# Tuning a minibinder against ClpS, mutation by mutation

A methionine at the start of a helix stands out on the surface of ClpS, offering a binder both a hydrophobic side chain to lean on and a backbone to pair with. Our target is this ATP-dependent Clp protease adapter protein, from Gammaproteobacteria, and our binder has 65 residues. All structures and effects on binding described here come from computation, not from experiment.

Target sequence: MNDEIVIIKASHDDTLVTPKTADPIVQEPPRYRVVLLNDDYTPMDFVVEVLQKFFGKSQHDAVRIMLEVHHQGRGVAGIFTPDIAETKAAMVNDYSRANGHPLTAVTERDD

Starting binder: MSREERDEIKEEFRELMEEAKEVEEEMEESDPDRDEAEELFDELIDRIIEFLEENKGLGGSAFYL

Predicted starting complex, target first:
């Protein structure tokens, strides 16, 4: 029965300076892609808008990714940590449906 | 704009998209013409941007993914 959680901070000083949150060399979490899927009903300019609005792409890069979706059936809109990728995919899907389009984003692990 | 004019614009766009697909396939090959293909692809993207902007009033949904 160790009732005292005193502390906890047994070491303190050390460098009580806070380290950075993660060691990117050893413990980097997996990255996830947000991938847009082709369909025959979403306007091309809407896809370009989505890429600029939610992924910060220039117009040129947004068109290039839109062409990838069109010709290859899918294209990578961006790569993020898992929680951010899922949020971005949900935002795209919600925005697309609110505008009457079936454009779909999914997430998948980026190797 | 007449129906024939709209059909011509749509056909021009299909040809542009097919050219872009062919150049994109060359870029994916490892061969001596890859850098030239990349430059041409960037120019085709600019032409597609201009085409979409110039034909925005064509019915909103004229160019589908």
């Amino acid at each position: 029965m160790n009732d005292e959680i005193v502390i906890i901070k047994a070491s303190h000083d050390d460098t009580l300076v806070t380290p950075k949150t993660a060691d990117p060399i050893v413990q980097e979490p997996p990255r996830y892609r947000v991938v847009l899927l082709n369909d025959d009903y979403t306007p091309m300019d809407f896809v370009v808008e989505v890429l600029q609005k939610f992924f910060g792409k220039s117009q040129h890069d947004a068109v290039r990714i839109m062409l990838e979706v069109h010709h290859q059936g899918r294209g990578v809109a961006g790569i993020f940590t898992p929680d951010i990728a899922e949020t971005k995919a949900a935002m795209v899907n919600d925005y697309s449906r609110a505008n009457g389009h079936p454009l779909t984003a999914v997430t998948e692990r980026d190797d | 704009m007449s129906r024939e004019e709209r059909d011509e614009i749509k056909e021009e766009f299909r040809e542009l998209m097919e050219e872009a697909k062919e150049v994109e396939e060359e870029m994916e090959e490892s061969d001596p013409d890859r850098d030239e293909a990349e430059e041409l692809f960037d120019e085709l993207i600019d032409r597609i941007i201009e085409f979409l902007e110039e034909n925005k009033g064509l019915g909103g949904s004229a160019f589908y993914l």

In the binder's first helix, Phe13 and Met17 rest on that methionine, target Met44, while Lys21 and Glu24 reach target His71. The second helix lies along the target helix carrying Gln59, His60, Val63, Arg64 and Leu67. A closing loop ends in binder Leu65, which sits among target Asn38, Thr42, Val47, Met66 and Val69. We compare each new design with the best design so far, beginning with this one.

## Design 1: E11R and K21R

The E11R/K21R form of the binder is predicted to grip the target about as tightly as the starting design. In the first helix, position 11 has no lasting target contact with either side chain, and Arg21 lies against target His71 as lysine did. One long, positive side chain apparently substitutes for another. Neither mutation is kept.

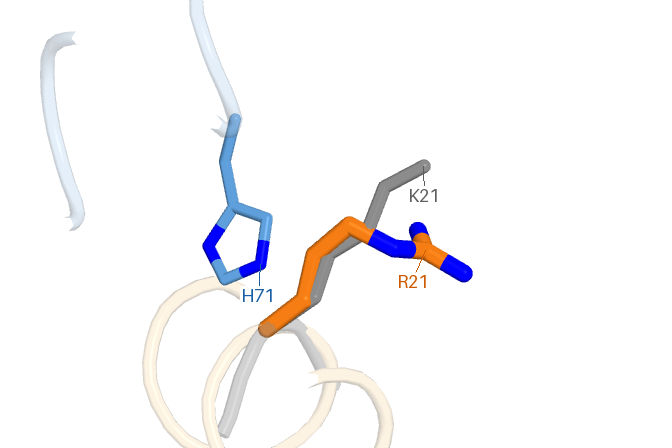
K21R beside target His71, with the old side chain in gray, the new one in orange and the target in blue. Throughout, dashed lines are the polar contacts of just the one model drawn; the text follows the consensus of the predictions, so the two can differ.

## Design 2: K21V, D42Y and D46A

The computed effect of K21V, D42Y and D46A on binding is neutral. Binder Val21 still touches target His71. In the second helix, Tyr42 rests on target His60 without the aspartate's backbone hydrogen bond, and Ala46 gives up a faint contact with that histidine. These positions seem tolerant, but the starting design stays.

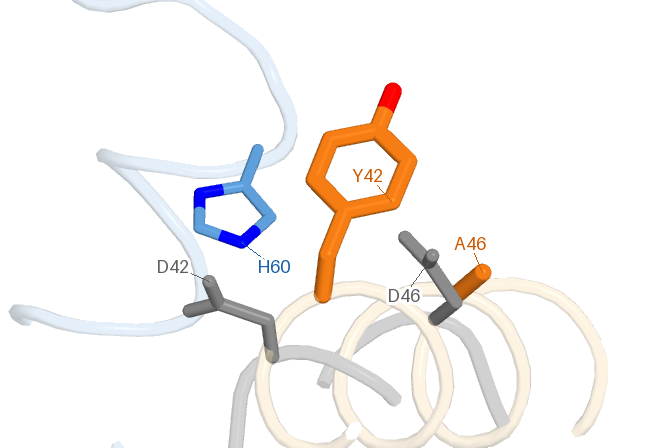
D42Y and D46A with target His60.

## Design 3: E24T, E28I and D46F

Swap in E24T, E28I and D46F, and the binder ends up weaker in the prediction. The short Thr24 loses the hydrogen bond to target His71, and Ile28 loses a glancing contact with target Gln72. Binder Phe46 settles against target His60, which may not make up for the first helix's lost polar contacts. All three are dropped.

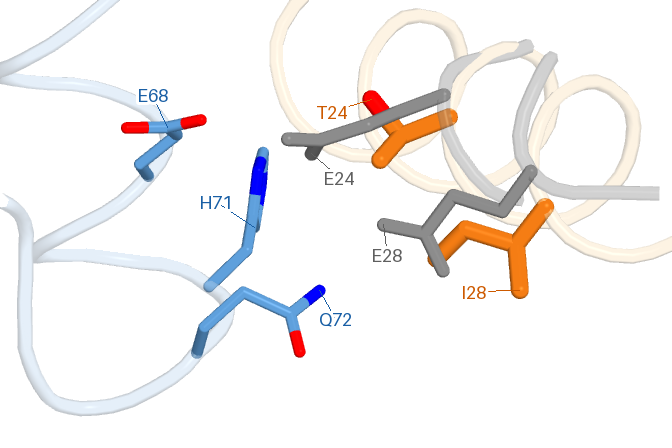
E24T and E28I with target Glu68, His71 and Gln72.

## Design 4: D42S, I48E and L65E

The D42S/I48E/L65E form is expected to hold the target far less tightly, and is discarded. The model cannot place it reliably, so only the old contacts guide us. Binder Asp42 met target His60, Ile48 covered target Val63 and Leu67, and Leu65 filled a largely hydrophobic pocket. Burying charge is costly, which makes the glutamates plausible causes.

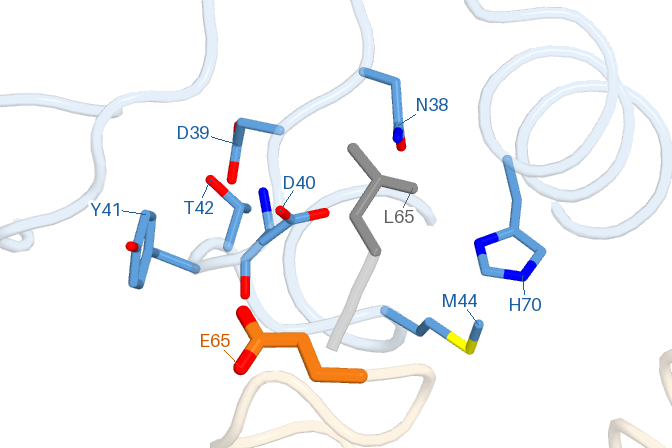
L65E laid onto the earlier design's pose, with target Asn38, Asp39, Asp40, Tyr41, Thr42, Met44 and His70.

## Design 5: I48M, E53I and L65V

The predicted effect of I48M, E53I and L65V is negative. Binder Met48 keeps target Leu67 but loses Val63, and Ile53 cannot form the glutamate's hydrogen bond to target Gln59. Binder Val65 stays in the pocket with its backbone bonded, yet no longer reaches target Met66. A shorter side chain may fill the pocket less well, though the three effects cannot be separated. None is kept.

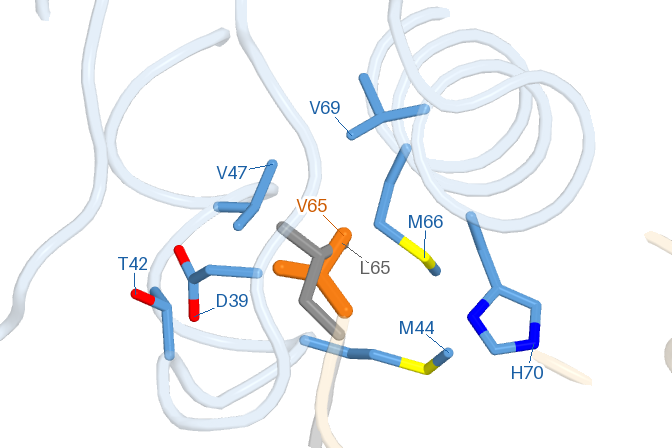
L65V among target Thr42, Val47, Met66, Val69 and His70.

## Design 6: F41Y, I48S and Y64L

Swap in F41Y, I48S and Y64L, and modelled binding stays about level with the best design so far, which remains in place. Binder Tyr41 now only grazes target Arg64 and Leu67, as Ser48 does target Val63 and Leu67. In the loop, Leu64 keeps the tyrosine's contacts with target Tyr41 and Pro43 and adds Asp40. Either that gain offsets the looser helix packing, or the lost packing matters little.

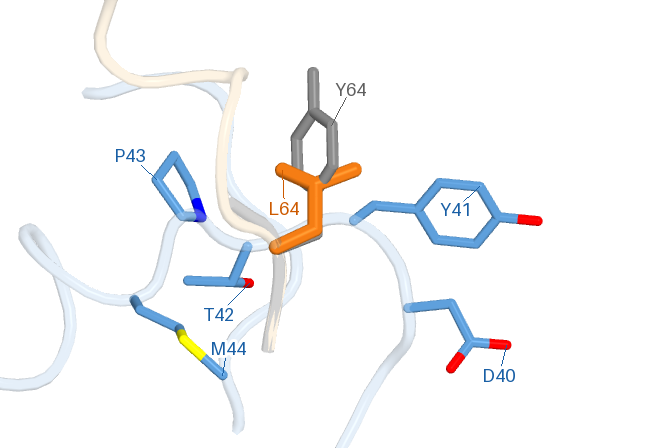
Y64L beside the target stretch from Asp40 to Met44.

## Design 7: F41W and L65P

The F41W/L65P form has a far weaker predicted grip and is set aside. Binder Trp41 still lies on target Arg64 and Leu67, but Pro65 leaves the pocket, the pose shifts, and binder Phe63 loses its backbone bond to target Met44. Proline is the likelier cause, since it has neither leucine's reach nor a backbone NH to offer target Thr42.

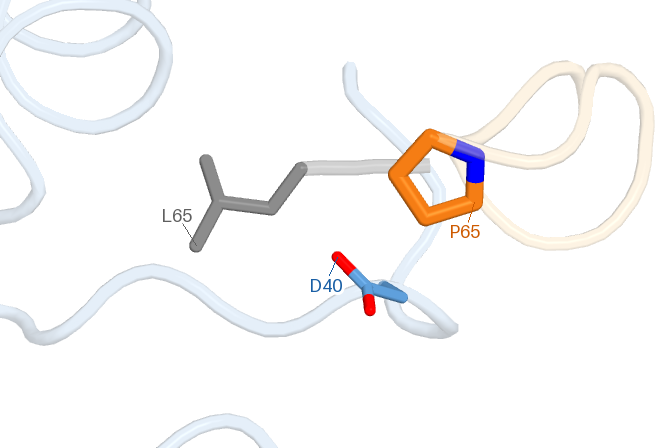
L65P near target Asp40, with the old binder laid onto the new pose.

## Design 8: A37L, F41Y and D42S

The computed effect of A37L, F41Y and D42S, all in the second helix, is positive. Ser42 keeps the backbone hydrogen bond to target His60 and adds one through its small hydroxyl side chain. Binder Tyr41 covers target Arg64 and Leu67 as phenylalanine did, while binder Leu37, like alanine, makes no lasting contact.

Elsewhere, binder Glu38 gains a salt bridge to target Arg64, and Glu24 settles against target His71. The helices may be seated better, although no single mutation can take the credit. All three carry forward in the new best design so far.

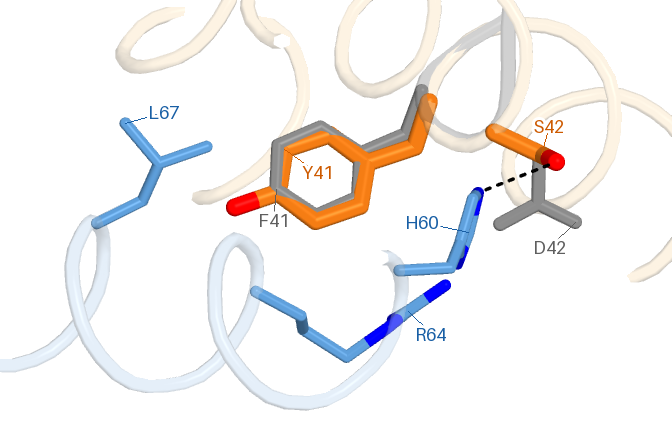
F41Y and D42S with target His60, Arg64 and Leu67.

## Design 9: E25Q and I45V

Swap in E25Q and I45V, and the binder is expected to bind much like Design 8. Position 25 stays off the interface. Val45, one carbon smaller than isoleucine, still touches target His60, Val63 and Arg64, suggesting that either β-branched side chain fits this spot on the second helix. Neither mutation is adopted.

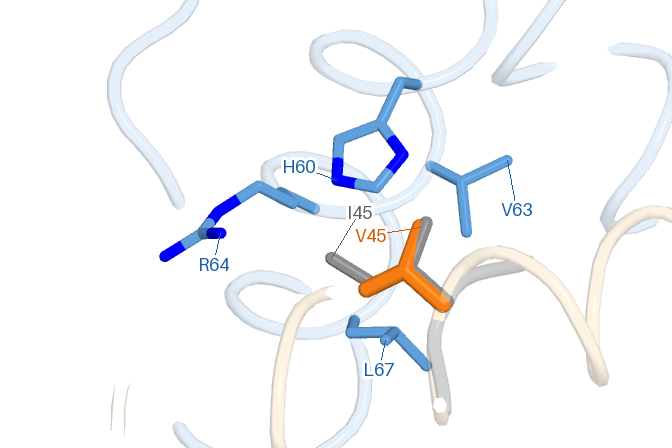
I45V with target His60, Val63, Arg64 and Leu67.

## Design 10: M17Y and L65A

The M17Y/L65A form is predicted to grip less tightly. Binder Tyr17 touches target Leu67 and hydrogen-bonds to His71, but loses methionine's contacts with target Met44 and His70. Ala65, probably too small to fill the pocket, lets go of it. The binder shifts and its Glu38 salt bridge breaks. We stay with Design 8.

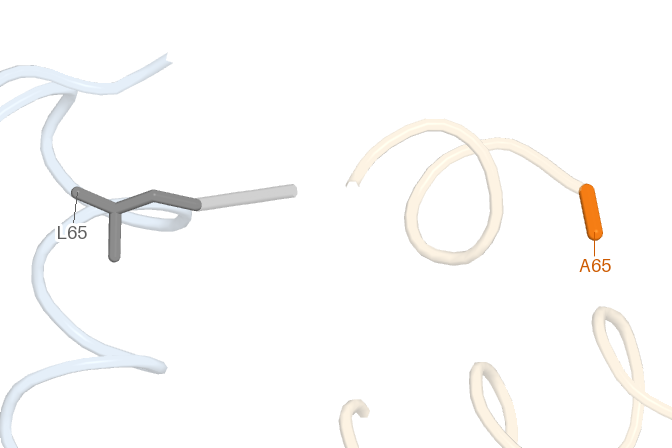
L65A, with the old binder laid onto the new pose and no target residue close enough to draw.

## Design 11: I45L and Y64M

The modelled effect of I45L and Y64M is strongly negative, and both are dropped. Binder Met64 keeps the tyrosine's contacts with target Tyr41 and Pro43. Binder Leu45 trades target Val63 for Leu67, and the salt bridge from Glu38 to target Arg64 disappears. Leucine branches farther from the backbone than isoleucine or valine and may disturb the fit between helices, but the contacts do not fully explain so large a loss.

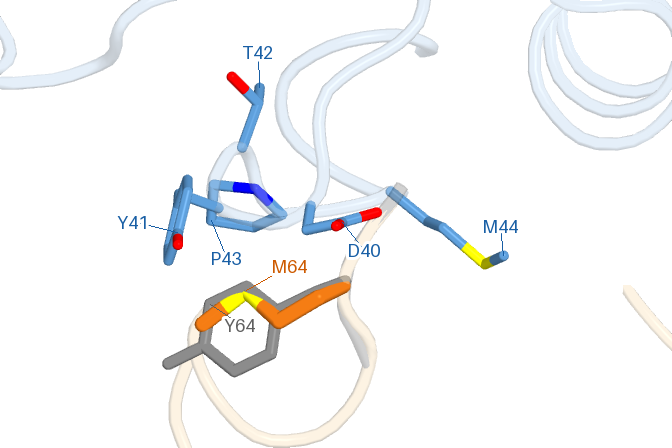
Y64M beside the target stretch from Asp40 to Met44.

## Design 12: F13L, D46E and E53Q

Swap in F13L, D46E and E53Q, and the result is a weaker predicted binder. The smaller Leu13 scarcely reaches target Met44, and Gln53 loses the hydrogen bond to target Gln59. The longer Glu46 gains one to target His60, but binder Glu24 loses target His71 and the Glu38 salt bridge breaks. The losses seem to outweigh the gains, and Design 8 stands.

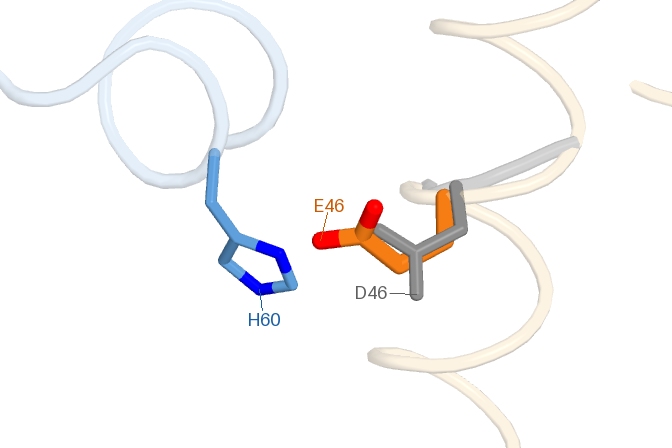
D46E with target His60.

## Design 13: M17A, F63M and L65N

The M17A/F63M/L65N form is computed to hold on far less tightly. Binder Ala17 keeps its backbone bond to target His71 but sheds the packing on Met44, Leu67 and His70. In the loop, Met63 loses the backbone pairing with target Met44 and Asn65 leaves the pocket as the pose shifts. A polar amide probably suits that pocket poorly, though all three mutations may contribute. None is kept.

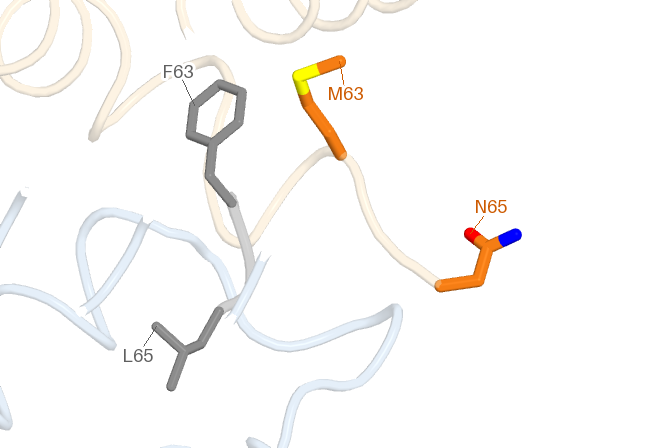
L65N and F63M, with the old binder laid onto the new pose and no target residue close enough to draw.

## Design 14: E24R and E53A

The predicted effect of E24R and E53A is positive. Binder Arg24 gives up the glutamate's contacts with target His71 and forms a salt bridge with target Glu68. Ala53 loses the hydrogen bond to target Gln59, while binder Ile49 gains contact with target His60. The new charge pair is the likeliest source of the gain, though it is not tested alone. Both mutations carry forward in the new best design so far.

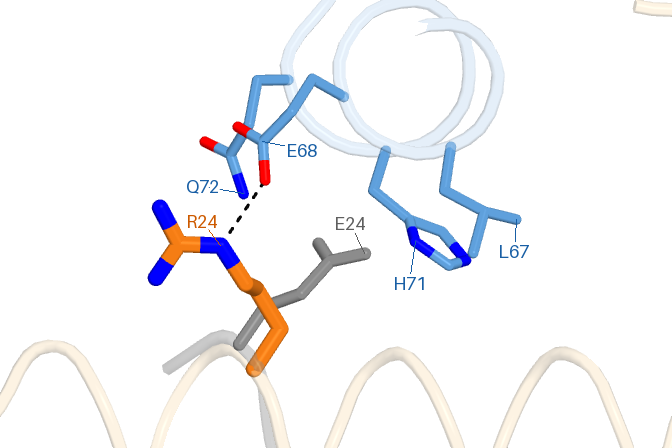
E24R with target Leu67, Glu68, His71 and Gln72.

## Design 15: M17L and I45V

Swap in M17L and I45V, and expected binding is about the same as for Design 14, which we retain. Binder Leu17 loses target Leu67 and His70 but keeps Met44 and the backbone bond to His71, hinting that Met44 is the more important packing partner. Val45 again preserves the isoleucine's contacts.

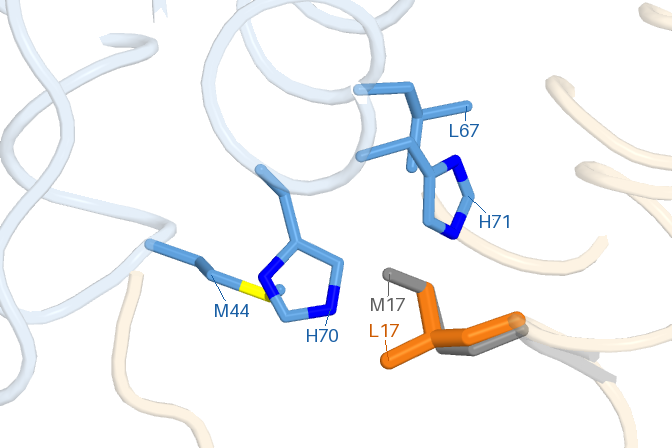
M17L with target Met44, Leu67, His70 and His71.

## Design 16: F13Q and G60V

The F13Q/G60V form is predicted to grip less tightly and is not kept. Polar Gln13 only brushes target Met44, where the aromatic ring packed, echoing the loss seen with leucine. Binder position 60 has no lasting target contact before or after, though replacing a flexible glycine could also strain the loop.

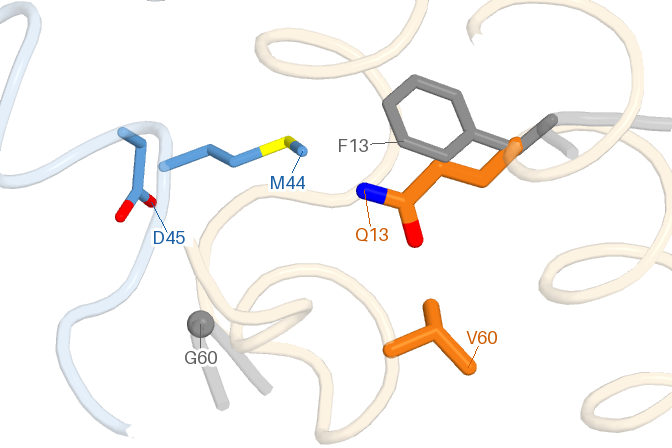
F13Q and G60V with target Met44 and Asp45.

## The resulting binder: E24R, A37L, F41Y, D42S and E53A

Design 14 is the best overall. Its predicted binding is far better than that of the starting design, and its interface is modelled with confidence.

Final binder: MSREERDEIKEEFRELMEEAKEVREEMEESDPDRDELEELYSELIDRIIEFLAENKGLGGSAFYL

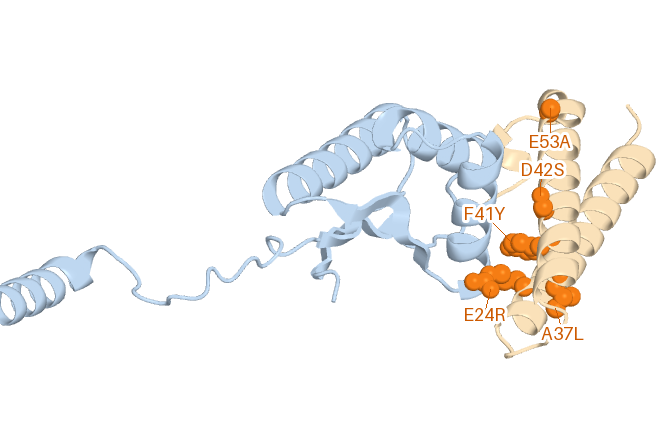
The whole final complex, with the target in pale blue, the binder in pale orange and side chains that differ from the start as orange spheres.

## What ClpS wants from a binder

Because the mutations come in groups, each preference is an inference. The predictions most consistently favor leucine at binder position 65, reaching target Val47, Met66 and Val69 while its backbone bonds to Thr42 and His70. They also favor covering target Met44 with phenylalanine at binder position 13 and methionine or leucine at 17, alongside the backbone pairing from Phe63. Against target Val63, binder position 45 does best with isoleucine or valine.

Around this hydrophobic center, the predictions favor matched polar partners: binder Arg24 for target Glu68, binder Glu38 for target Arg64, and binder Ser42 for target His60. Binder positions 11, 21 and 25 look tolerant, and the hydrogen bond from position 53 appears dispensable. The changes to avoid, on these predictions, are a shorter, polar, charged or proline residue at 65, loss of the ring at 13 and, less certainly, leucine at 45.